The target is UPF0292 protein AF_0905 from Archaeoglobus fulgidus.

Target sequence: MEDYKPFFEAIDELKEKSENGWVVVVEGKKDVRSLRAIGVSGEIVVFTGYASTADTLKDRKVIILTDSDAKGMEIEKGLVEALKTYGKIPDVEIKRKIFSNVRKEISKVEEISAFYEKISGIEL

Starting nanobody, numbered sequentially along the chain: QLQLVESGGGLVQAGGSLRLSCTASGSTLEAGWFRQGPGKEREFVAYISSSGGITYYADSVKGRFTISRDNAKNTLYLQMNSLKSEDTAVYYCAANTYYDPYGNVWGKGTRVTVSS

All structures and binding outcomes here are computed predictions, and none has been measured.

Q: Binder Y47, at the edge of CDR2, rests against target I89 and hydrogen bonds to the backbone of target P90. What does Y47→I do?

A: Computed binding goes up slightly, and this mutant becomes the current lead. I47 keeps the contact with target I89 but gives up the hydrogen bond. A compact hydrophobic side chain may suit this nonpolar stretch of target loop well enough to make that bond dispensable.

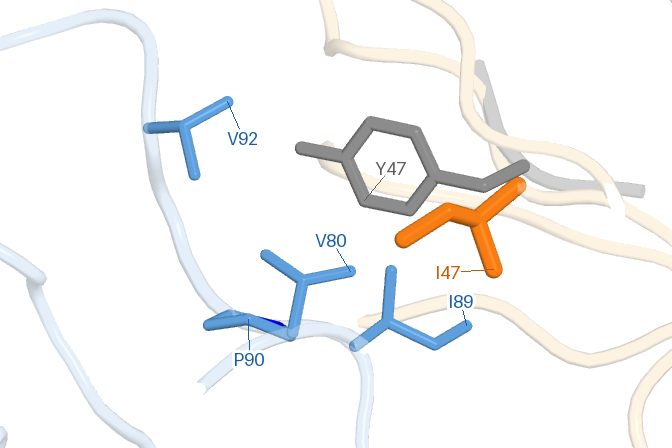
Y47→I near target V80, I89, P90 and V92, with the old side chain gray, the new one orange and target residues blue. The close-ups each come from a single predicted structure, whose polar contacts are dashed; the description keeps to bonds found in a majority of the models.

Q: Binder E30, in CDR1, forms a salt bridge with target K17 and touches target I89 and D91, the latter also negatively charged. How does E30→L fare?

A: It is predicted to be very damaging, and the lead keeps E30. The mutant cannot be placed reliably on the target, so its contacts are unknown. Losing the salt bridge plausibly costs more than is gained by removing the repulsion from target D91.

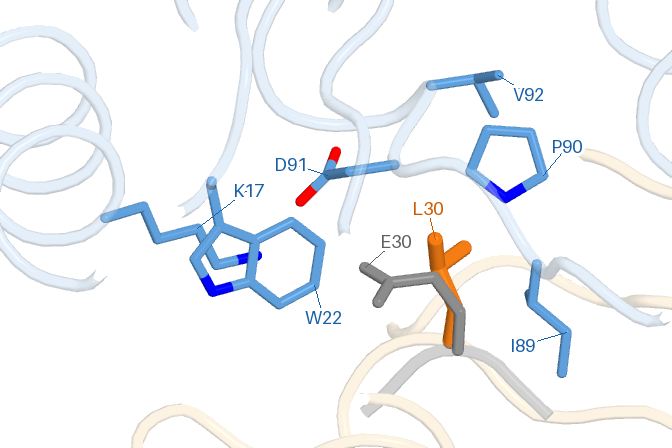
E30→L with target K17, W22, I89 and D91.

Q: Binder I54, in CDR2, lies against target V92, E93 and R96. Is I54→K expected to help or hurt?

A: It is expected to hurt, so I54 stays. The lysine still touches target V92 and R96 and gains a salt bridge with target E76, but loses contact with E93. The new ion pair may not repay the cost of placing a positive charge beside an arginine and a nonpolar valine.

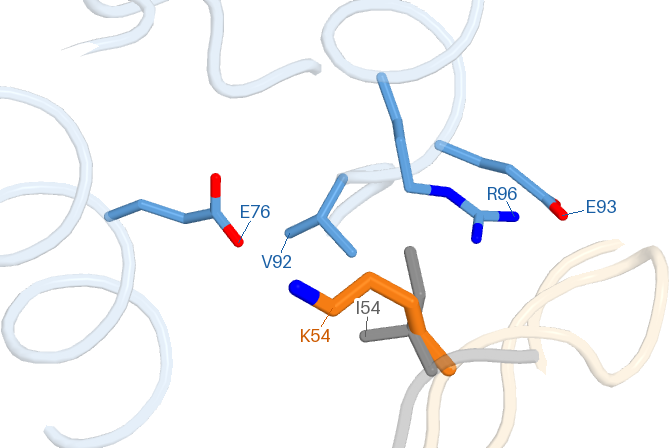
I54→K with target E76, V92, E93 and R96.

Q: Binder Y98, in CDR3, lies along target helix residues E16 and K17, hydrogen bonding to E16 and, through its own backbone, to target W22. What follows from Y98→N?

A: The substitution is predicted to be tolerated, with little net change, and the lead retains Y98. N98 makes no lasting contact with the target. Elsewhere, binder Y56 meets target V92 and the backbone of binder Y102 bonds to target K88, while other contacts lapse. Either these shifts compensate, or tyrosine contributes less than its contacts suggest.

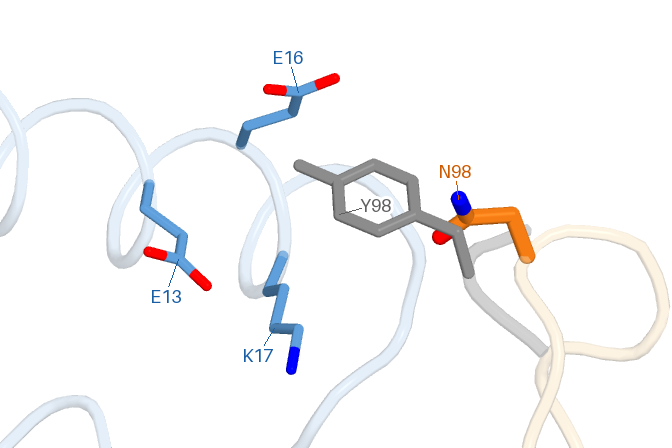
Y98→N with target E13, E16 and K17.

Q: Binder T97, also in CDR3, uses its backbone to hydrogen bond with target K61. What happens when T97→G removes the side chain?

A: Computed binding stays about level, and the substitution is not carried forward. Glycine makes the same backbone bond, which suggests that the threonine side chain matters little. Some nearby contacts disappear, including the hydrogen bond from binder Y98 to target E16, without an evident net cost.

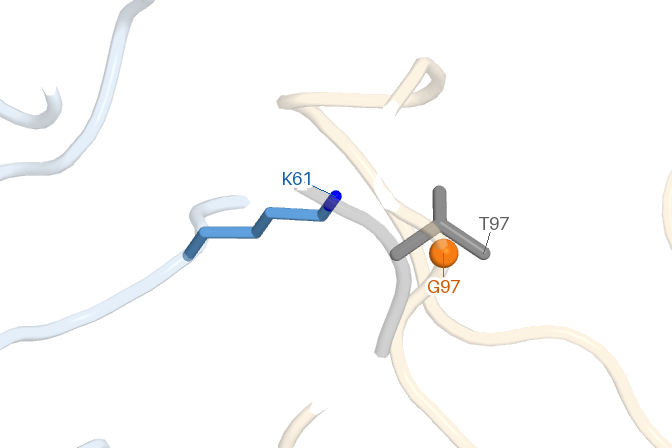
T97→G with target K61.

Q: Binder N96, in CDR3, touches target W22 and K61 and hydrogen bonds to the backbone of target I89. What is the effect of lengthening it with N96→Q?

A: This is predicted to destabilize the complex, and N96 remains. Glutamine preserves the bond to target I89 but no longer touches W22 or K61. Binder E30 also loses its salt bridge, and binder T97 its backbone bond. The extra methylene probably makes the surrounding interface shift to keep the amide in place.

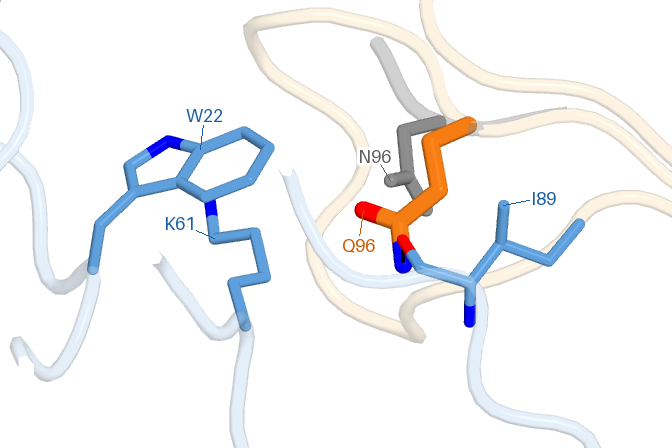
N96→Q with target W22, K61 and I89.

Q: Binder E30 pairs with target K17 while sitting against target I89 and D91. How does a neutral but polar replacement, E30→N, compare?

A: Computed binding goes down sharply, leaving the lead unchanged. N30 still touches target I89 and D91, but the salt bridge is gone. Since both leucine and asparagine do so poorly, the likely requirement is a negative charge that can reach target K17.

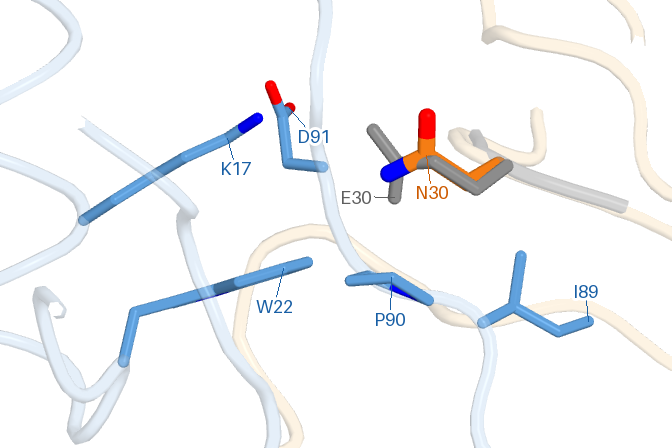
E30→N with target K17, W22, I89 and D91.

Q: Binder Y98 contacts target E16 and K17, with hydrogen bonds to target E16 and W22. What does Y98→L bring?

A: It is predicted to stabilize the complex greatly, and the mutant, carrying I47 and L98, becomes the current lead. Leucine drops the hydrogen bond to target E16 but nestles against E16, K17 and now N20, keeping the backbone bond to W22. A branched aliphatic group probably fits the carbon-rich stems of these polar helix residues better than a bulky ring or a small amide does.

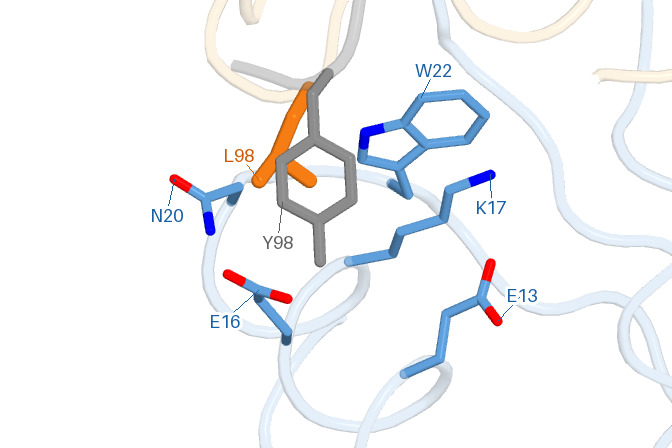
Y98→L with target E13, E16, K17, N20 and W22.

Q: In the current lead, binder S50 in CDR2 only grazes target E93. Does S50→N make a difference?

A: The predicted effect is roughly neutral, so S50 is kept. N50 hydrogen bonds to target E93 through its backbone, and binder T97 and G103 gain bonds to target K61. Serine makes the same backbone bond in the starting design, so the amide side chain seems to add little.

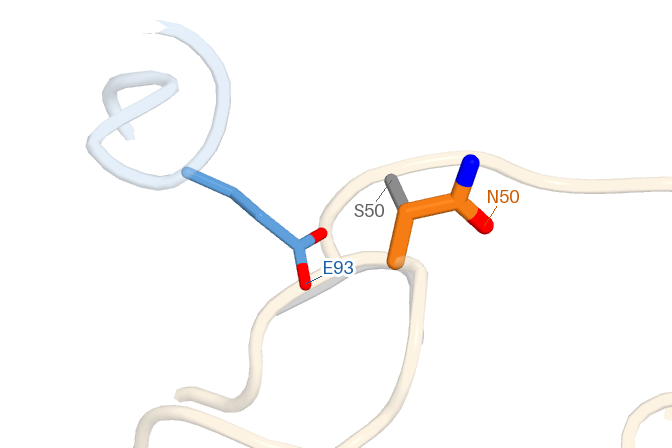
S50→N with target E93.

Q: Binder Y99, in CDR3, leans on target N20. What comes of Y99→R?

A: It is predicted to be slightly advantageous, and R99 joins I47 and L98 in the current lead. Arginine only brushes target N20 and K61, while the backbone of binder L98 gains a hydrogen bond to target K61. The benefit may come from a small adjustment of the loop, as arginine's own contacts do not explain it.

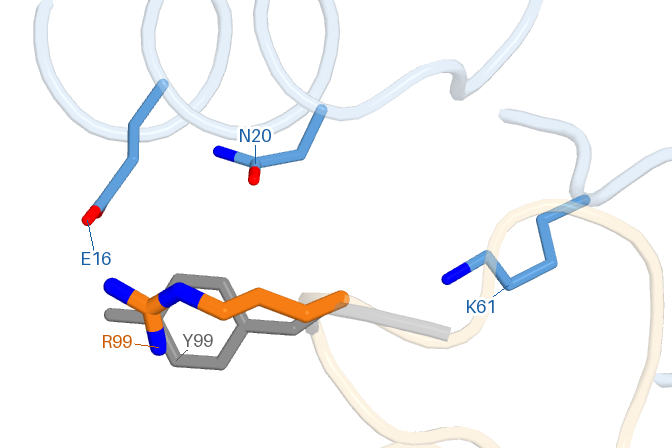
Y99→R with target E16, N20 and K61.

Q: Binder S50 now makes a backbone hydrogen bond to target E93. How does the complex respond to S50→Q?

A: Computed binding hardly moves, and the lead stays as it is. Q50 keeps the backbone bond, while binder D100 trades its backbone bond to target K61 for a salt bridge. Serine, asparagine and glutamine behave alike here, consistent with a position that works through its main chain.

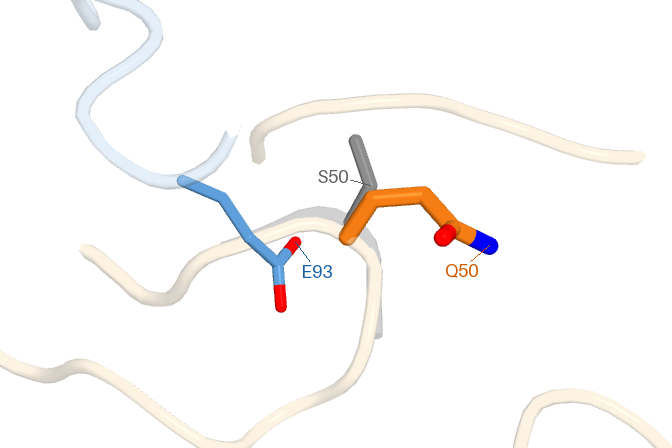
S50→Q with target E93.

Q: Binder N104, toward the end of CDR3, hydrogen bonds to the backbone of target G87. What does N104→W do?

A: It is expected to hurt badly, and N104 is retained. No dependable arrangement of the complex emerges, so the tryptophan's contacts cannot be assigned. A reasonable guess is that the large ring cannot reproduce the amide's bond and crowds the approach to this target loop.

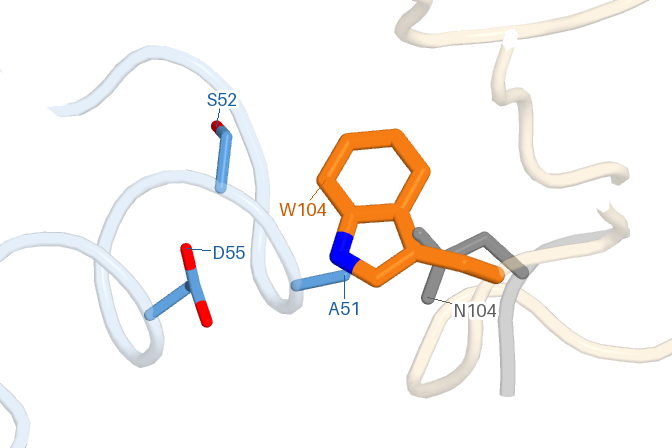
N104→W with target A51, S52 and D55, the old binder overlaid on the new pose.

Q: Binder L98 sits against target E16, K17 and N20, its backbone bonded to target W22 and K61. What is the result of L98→N?

A: The substitution is predicted to destabilize the complex severely, so L98 stays. N98 loses the helix contacts and only skims target W22 and K61. Asparagine is close to leucine in size, which points to nonpolar contact as the missing ingredient. This also fits Y98→N: asparagine roughly matches tyrosine, and both fall far short of leucine.

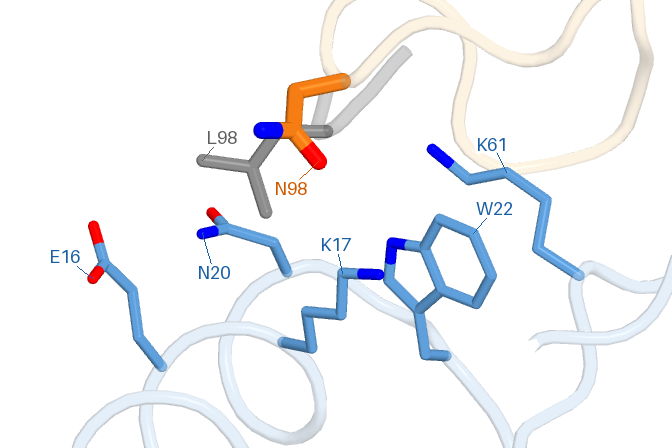
L98→N with target E16, K17, N20, W22 and K61.

Q: With binder L98 still against target E16, K17 and N20 and bonded to target W22 and K61, what does moving its branch point with L98→I change?

A: It is predicted to be tolerated, with no clear gain, and the lead keeps leucine. I98 reproduces the helix contacts and the backbone bonds. The site appears to favor a medium-sized aliphatic side chain, wherever it branches.

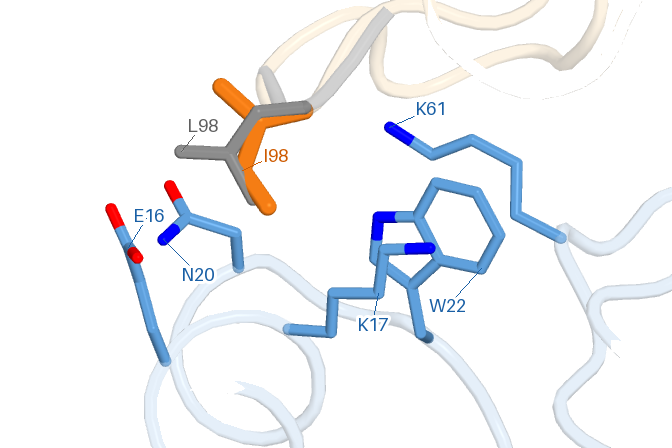
L98→I with target E16, K17, N20, W22 and K61.

The best design overall combines Y47→I, Y98→L and Y99→R. Its computed binding is far better than that of the starting nanobody, and its interface is predicted with confidence.

Final sequence: QLQLVESGGGLVQAGGSLRLSCTASGSTLEAGWFRQGPGKEREFVAIISSSGGITYYADSVKGRFTISRDNAKNTLYLQMNSLKSEDTAVYYCAANTLRDPYGNVWGKGTRVTVSS

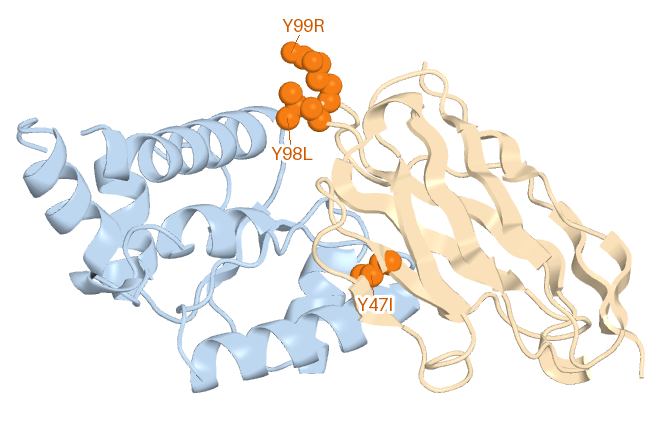
The whole final complex, with the target pale blue, the binder pale orange and the side chains from Y47→I, Y98→L and Y99→R as orange spheres.

Against this target, the predictions favor a binder that meets the helix around target K17 with both charge and nonpolar contact. That means glutamate at binder position 30 for the salt bridge, and leucine or isoleucine at 98 against target E16, K17 and N20. Along the target loop from G87 to V92, they favor asparagines at binder positions 96 and 104 to bond with the backbone, and isoleucines at 54 and, by a small margin, 47 to cover nonpolar side chains. Arginine at binder position 99 is slightly preferred to tyrosine, while 50 and 97, which interact mainly through their backbones, accept the substitutions tried.

The predictions argue against removing the binder's charge at 30, using tyrosine or asparagine at 98, lengthening the amide at 96, or placing tryptophan at 104. They also disfavor lysine at 54, even though it forms a new salt bridge.